# Mutating a minibinder against a GspH/FimT family protein

The target is a GspH/FimT family protein from Enterobacterales, possibly a single domain of it.

Target sequence: FGQQLKALVDYGSDRAVLDGNIVGLVMTADKYRLVTLEDKNGERHWVSLSAGRITTRGDFPPEMHVSLTPQRLAATVTSEPQVLFLPDGEISRFTLALQSRDNAHHFRVVSQG

Starting binder: VRRRREYSRRLNQILFSFDDERQKLRREAEKNPGDPEAQRRYAKEFRRAVRRLKRQIRRLLRLFEQ

Folding the sequences together gives this model.
Amino acid sequence: FGQQLKALVDYGSDRAVLDGNIVGLVMTADKYRLVTLEDKNGERHWVSLSAGRITTRGDFPPEMHVSLTPQRLAATVTSEPQVLFLPDGEISRFTLALQSRDNAHHFRVVSQG
Amino acid sequence: VRRRREYSRRLNQILFSFDDERQKLRREAEKNPGDPEAQRRYAKEFRRAVRRLKRQIRRLLRLFEQ
């Protein structure tokens, strides 16, 4: 699972650069999806990022523990992303740490302010 | 709770302001689609807009990091 998540993060960052737009990762305790900002009829919405061959949404394995720093941003708005991929390839907003409790694997996404 | 809503409101303002500027820059570049100078101007202004976006996000995170 860790390699799939890394590929998702890399894809999100690549799409932000390619599109010149902001890509977000929306997470709950058990689900994730990539979103992008779209202007529809004068309103801006976070819409699911569509990719034909790449899985841009899914479920975290039940044994996976997701930690967000700072914690106060987690689960505030289910449609608002907690991780932002910027058009220059940076990942912004906060440090994201993913830990597998069963496998002792750690995956870190560090935002560069 | 009020701080969380204020953070979201400010972040949305920053993101939407960037998107507005991005769309304006794109429309300006599209007026002269084959002009290399228009493309260079777009790239320069876009990089400037991205730097501003990053600065605004960093400042917001510092204010609400407690």

Every structure and outcome here is a computed prediction, and no binding has been measured.

## Trial 1

Is predicted binding lost with Y to F at position 7 of the starting binder, our first template?

Result: No, it is preserved, and the template stays. In the binder's first helix, Y7 rests against target L73. F7 keeps that contact and adds target R72, while binder Q66 loses its backbone hydrogen bond to R72. The hydroxyl seems dispensable here.

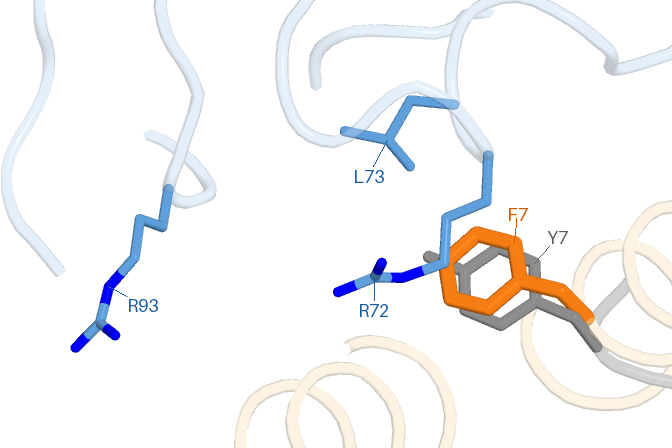
Y to F at position 7 near target R72, L73 and R93, with the old side chain gray, the new one orange and target residues blue. The close-ups each come from a single predicted structure, whose polar contacts are dashed; the discussion ignores those that don't recur across predictions.

## Trial 2

If the binder carried E to D at position 65, would its predicted binding get stronger?

Result: No, it would stay about the same. E65, in the binder's tail, only grazes target R72. The shorter D65 lies against target P70, and the binder's Q66 hydrogen bond is lost. The template is unchanged.

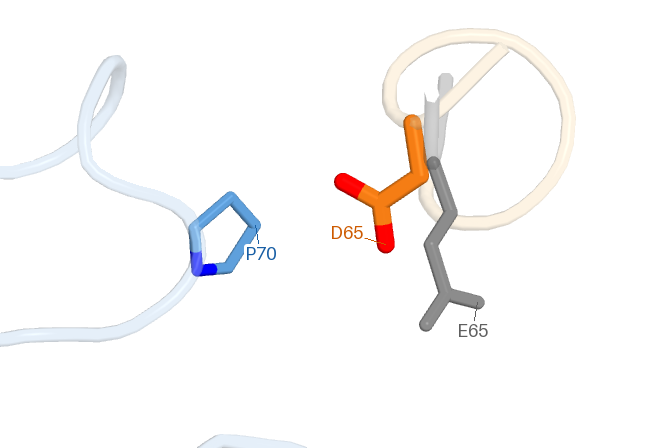
E to D at position 65, with target P70.

## Trial 3

Weaker or stronger in the model: the binder with S to L at position 8?

Result: Neither, so the template keeps S8. This first-helix serine hydrogen bonds to target E80, which a leucine side chain cannot do. The mutant's pose is too uncertain to show whether anything compensates.

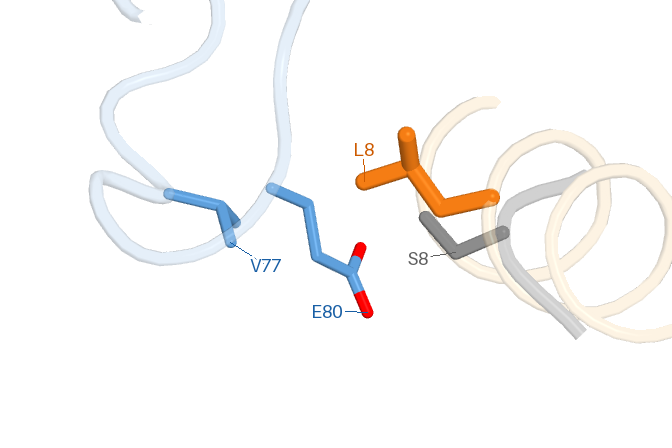
S to L at position 8, with target V77 and E80.

## Trial 4

Predicted gain, loss or no change from R to K at position 4?

Result: No change, and the template stays. Near the start of the first helix, R4 merely brushes target T76, and K4 finds no lasting partner, so little seems to be at stake. The binder's Q66 hydrogen bond also disappears.

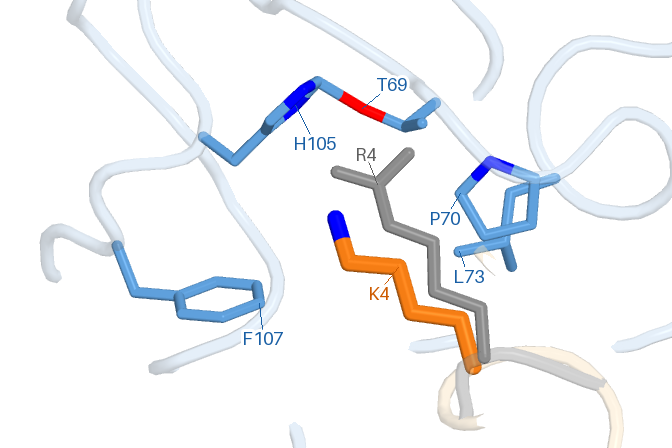
R to K at position 4, with the old binder overlaid on the new pose and target T69, P70, L73, H105 and F107 drawn.

## Trial 5

Could R to H at position 22 give the binder a tighter predicted hold?

Result: No, the hold stays similar. From the first helix, R22 leans on target N21. H22 instead meets target G20 and hydrogen bonds to its backbone, while the binder's Q66 bond is lost. The exchange appears even, and R22 remains.

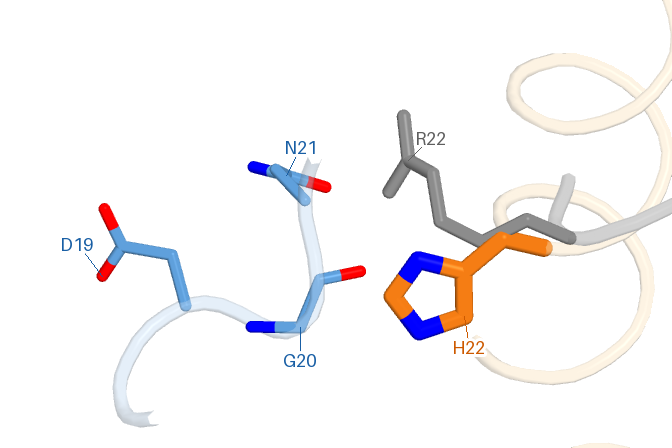
R to H at position 22, with target D19, G20 and N21.

## Trial 6

Is predicted binding lost with Y to I at position 7?

Result: No, it is preserved. Isoleucine gives up the ring's contact with target L73 and forms no stable replacement, which suggests that this contact contributes little. The template keeps Y7.

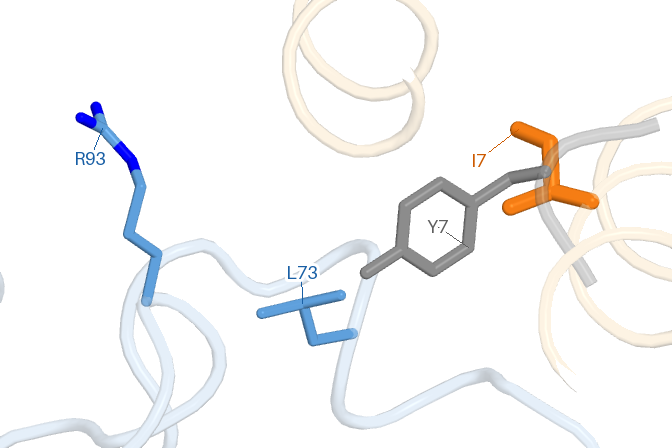
Y to I at position 7, with target L73 and R93.

## Trial 7

With Q to M at position 23, would modelled binding get stronger?

Result: No, it would stay about the same. Q23, in the first helix, skims target D39 and R44. M23 skims only R44, probably too lightly for its hydrophobic side chain to help. The binder's Q66 bond is lost, and the template stays.

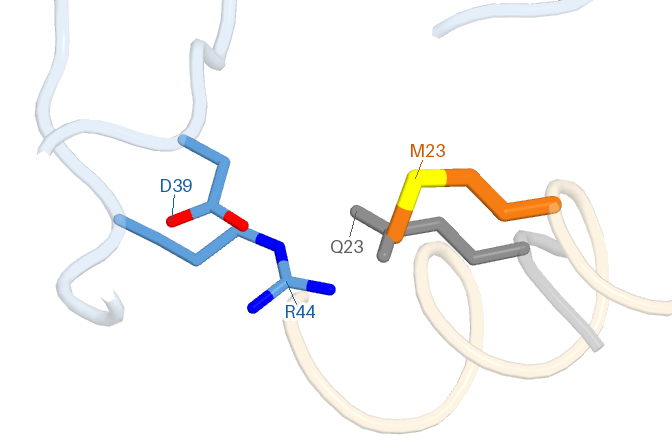
Q to M at position 23, with target D39 and R44.

## Trial 8

Weaker or stronger in the model: the binder with N to K at position 12?

Result: Neither, and N12 remains. This first-helix asparagine scarcely reaches target E80, whereas K12 lies against it and forms a salt bridge. The cost of pulling both charges away from water may cancel their attraction.

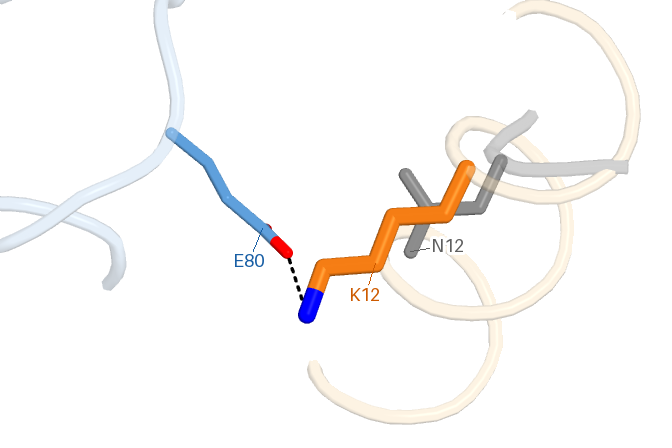
N to K at position 12, with target E80.

## Trial 9

Predicted gain, loss or no change from Q to N at position 66?

Result: No change, and the template stays. The binder's last residue trades its backbone hydrogen bond to target R72 for a glancing contact. That bond has now vanished in several trials without a clear penalty, so it is probably minor.

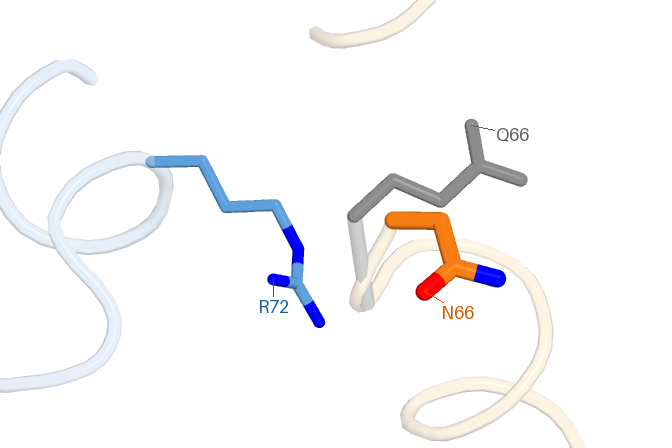
Q to N at position 66, with target R72.

## Trial 10

Could E to R at position 65 tighten the modelled hold?

Result: No, the hold stays similar. The faint contact between binder E65 and target R72 disappears, as does the binder's Q66 bond, and R65 settles on no partner. Tolerance of a charge reversal suggests a loosely engaged tail. The template keeps E65.

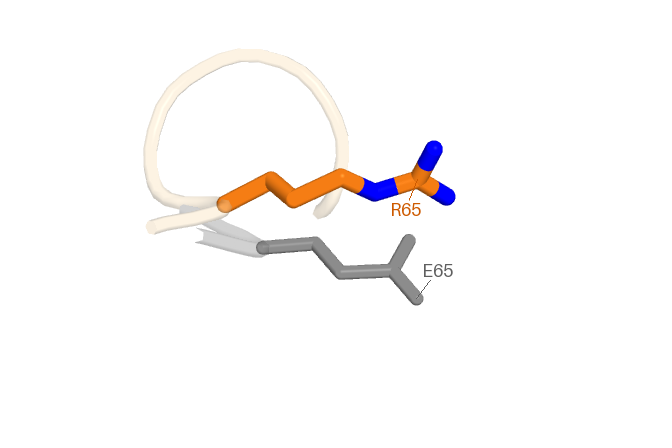
E to R at position 65, with no target residue close enough to draw.

## Trial 11

Is predicted binding lost with F to H at position 46?

Result: No, it is preserved, and F46 remains. In the second helix, F46 covers target G20 and P87. H46 leaves P87 but hydrogen bonds to the G20 backbone, perhaps in compensation. Binder K54 also stops resting against target E90, and the binder's Q66 bond goes.

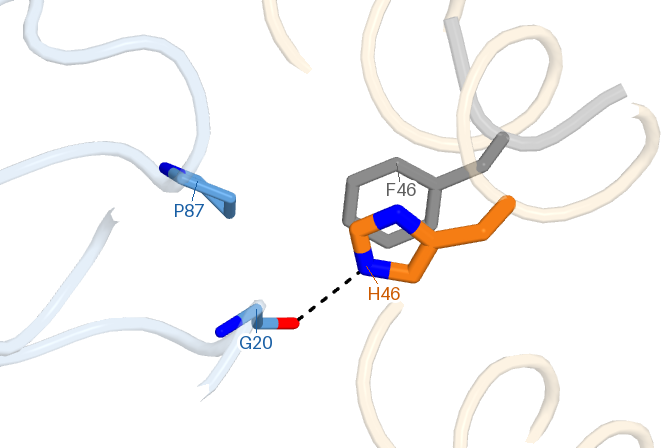
F to H at position 46, with target G20 and P87.

## Trial 12

If the binder carried R to D at position 22, would its predicted binding get stronger?

Result: No, it would weaken instead, so the template keeps R22. Arginine contacts target N21, close to the acidic target D19. Since histidine is tolerated here, aspartate may suffer from charge repulsion or short reach. The mutant cannot be placed reliably, so this explanation is tentative.

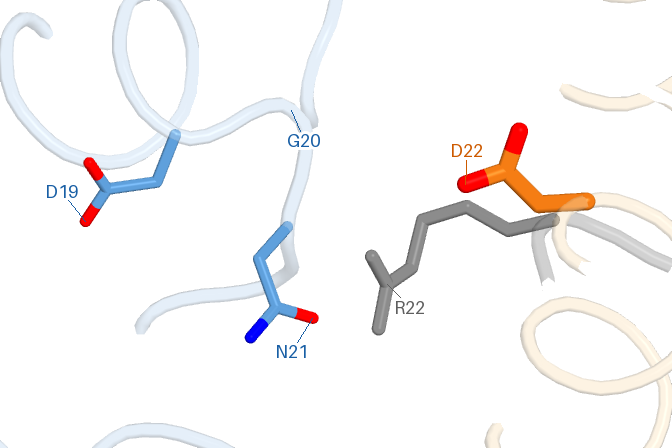
R to D at position 22, with target D19, G20 and N21.

## Trial 13

Weaker or stronger in the model: the binder with D to F at position 19?

Result: Stronger, and this design becomes the template. Binder D19, in the first helix, forms a salt bridge with target R44. F19 gives up that bridge but spreads across target L37, E38, D39 and R44. Broader coverage, and removing an acid near two target acids, plausibly outweigh the loss.

Binder R22 now touches target G20 and hydrogen bonds to the target's D19 backbone. Binder I57 replaces K54 against target L86, and the binder's Q66 bond is lost.

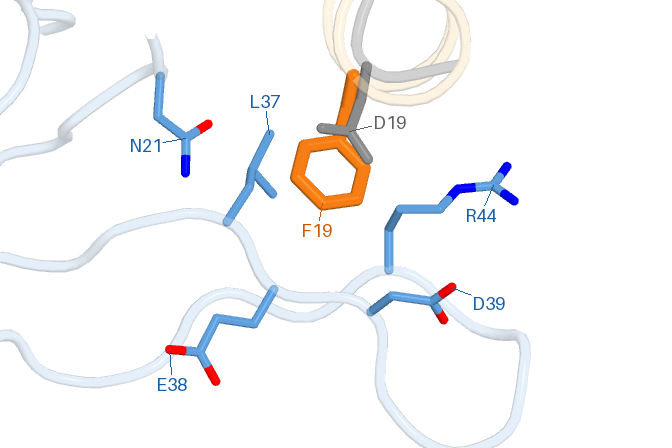
D to F at position 19, with target N21, L37, E38, D39 and R44.

## Trial 14

Predicted gain, loss or no change from Y to F at position 7 in the new template?

Result: No change, so Y7 remains. Here Y7 has no consistent partner, while F7 reaches target L73. Binder K54 also takes target L86 back from I57. Once more, touching L73 seems to matter little.

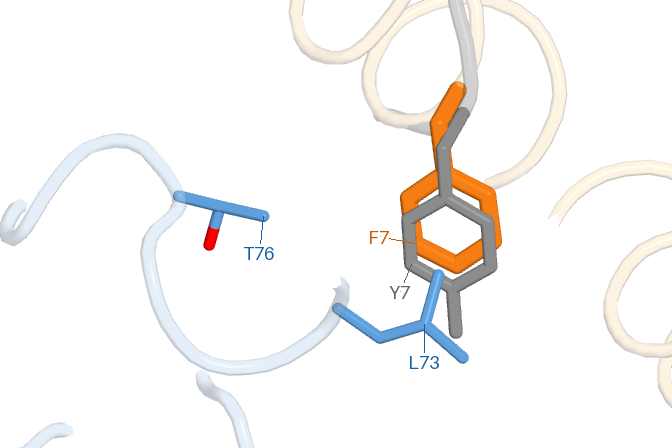
Y to F at position 7, with target L73 and T76.

## Trial 15

Could F to Y at position 18 give the binder a tighter predicted hold?

Result: No, the hold stays similar, and F18 remains. Both rings extend from the first helix onto target I22 and P87. Tyrosine adds a hydrogen bond to the target's G20 backbone, which may simply replace one with water.

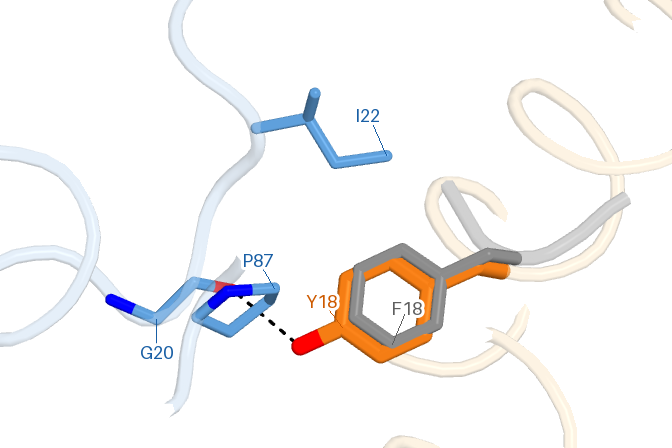
F to Y at position 18, with target G20, I22 and P87.

## Trial 16

Is predicted binding lost with F to M at position 46?

Result: No, it is preserved. The flexible methionine keeps no firm contact with target G20 or P87, and binder I57 leaves target L86. With histidine also tolerated, position 46 looks peripheral. The template stays.

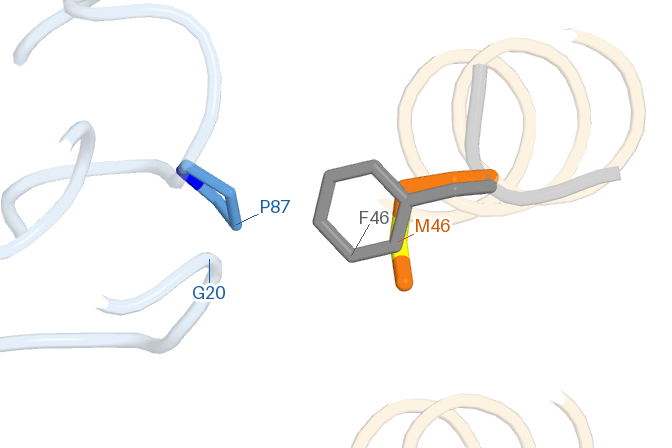
F to M at position 46, with target G20 and P87.

## Trial 17

With E to L at position 65, would modelled binding get stronger?

Result: No, it would stay about the same. Neither E65 nor L65 engages the target consistently, so the hydrophobic replacement apparently has nothing to cover. The template keeps E65.

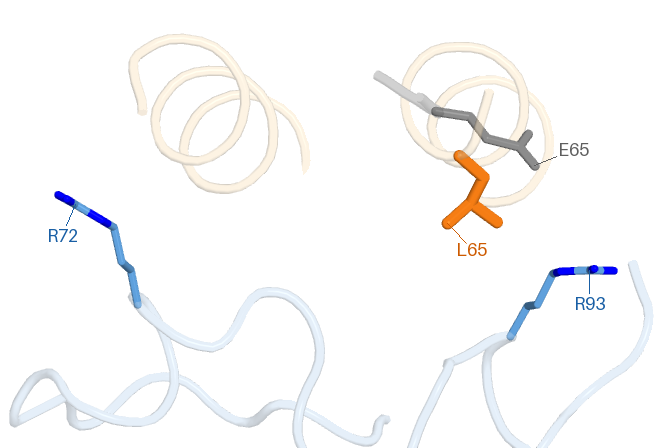
E to L at position 65, with target R72 and R93.

## Trial 18

Weaker or stronger in the model: the binder with S in place of L at position 15?

Result: Much stronger, and this design becomes the template. In the first helix, L15 touches target I22, W46 and L84, while S15 touches only W46. Elsewhere, binder Y7 gains a hydrogen bond to the target's P81 backbone, binder S8 meets target E80, and binder L11 reaches W46. Binder I57 leaves target L86.

A plausible reading is that the bulky leucine props the helix away from the target, and serine lets its neighbours settle closer.

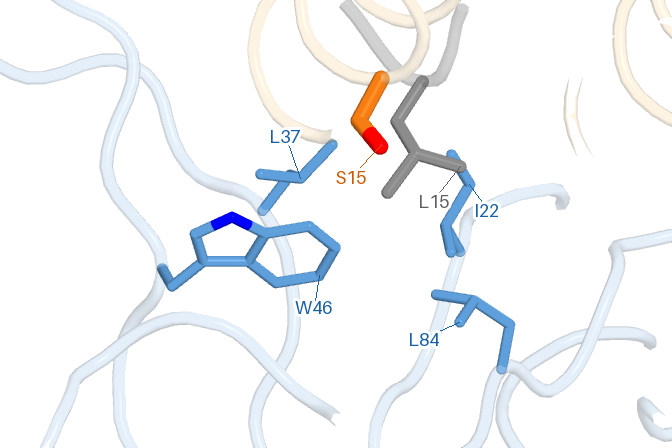
L to S at position 15, with target I22, L37, W46 and L84.

## What this target wants from a binder

The best design carries D to F at position 19 and L to S at position 15. Its predicted binding is far better than the starting binder's, and its interface is modelled with confidence.

Final binder: VRRRREYSRRLNQISFSFFDERQKLRREAEKNPGDPEAQRRYAKEFRRAVRRLKRQIRRLLRLFEQ

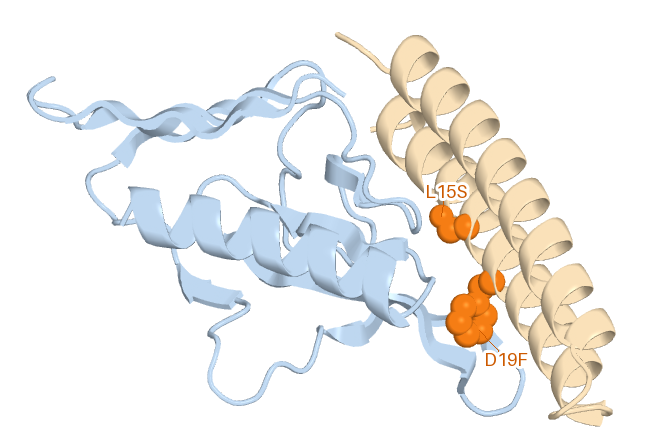
The final complex, with the target pale blue, the binder pale orange and the mutated side chains as orange spheres.

The predictions favor a small residue at binder position 15, against target W46, and an aromatic ring at 19, across target L37, E38, D39 and R44. Each rests on a single tested replacement.

Hydrophobic binder residues line much of the remaining interface: L11 against target W46 and L84, F16 against L37, F18 and L53 against I22 and P87, V50 against P87, and I57 against L84. Around them, the binder's N12 hydrogen bonds to target W46 and E80, and its R22 to the backbone of target D19 and G20. Salt bridges join binder D20 to target R44, binder K54 to target D88 and E90, and binder R58 to target E90. Most of these positions are untested, so their importance is inferred from the structure.

The predictions disfavor aspartate at binder positions 19 and 22, and leucine at 15. Positions 4, 7, 23, 46, 65 and 66 tolerate the mutations tried, though all are tested before the last change in contacts. Adding a lone hydrogen bond or salt bridge brings no clear predicted gain, so the fit of the first helix appears to matter more.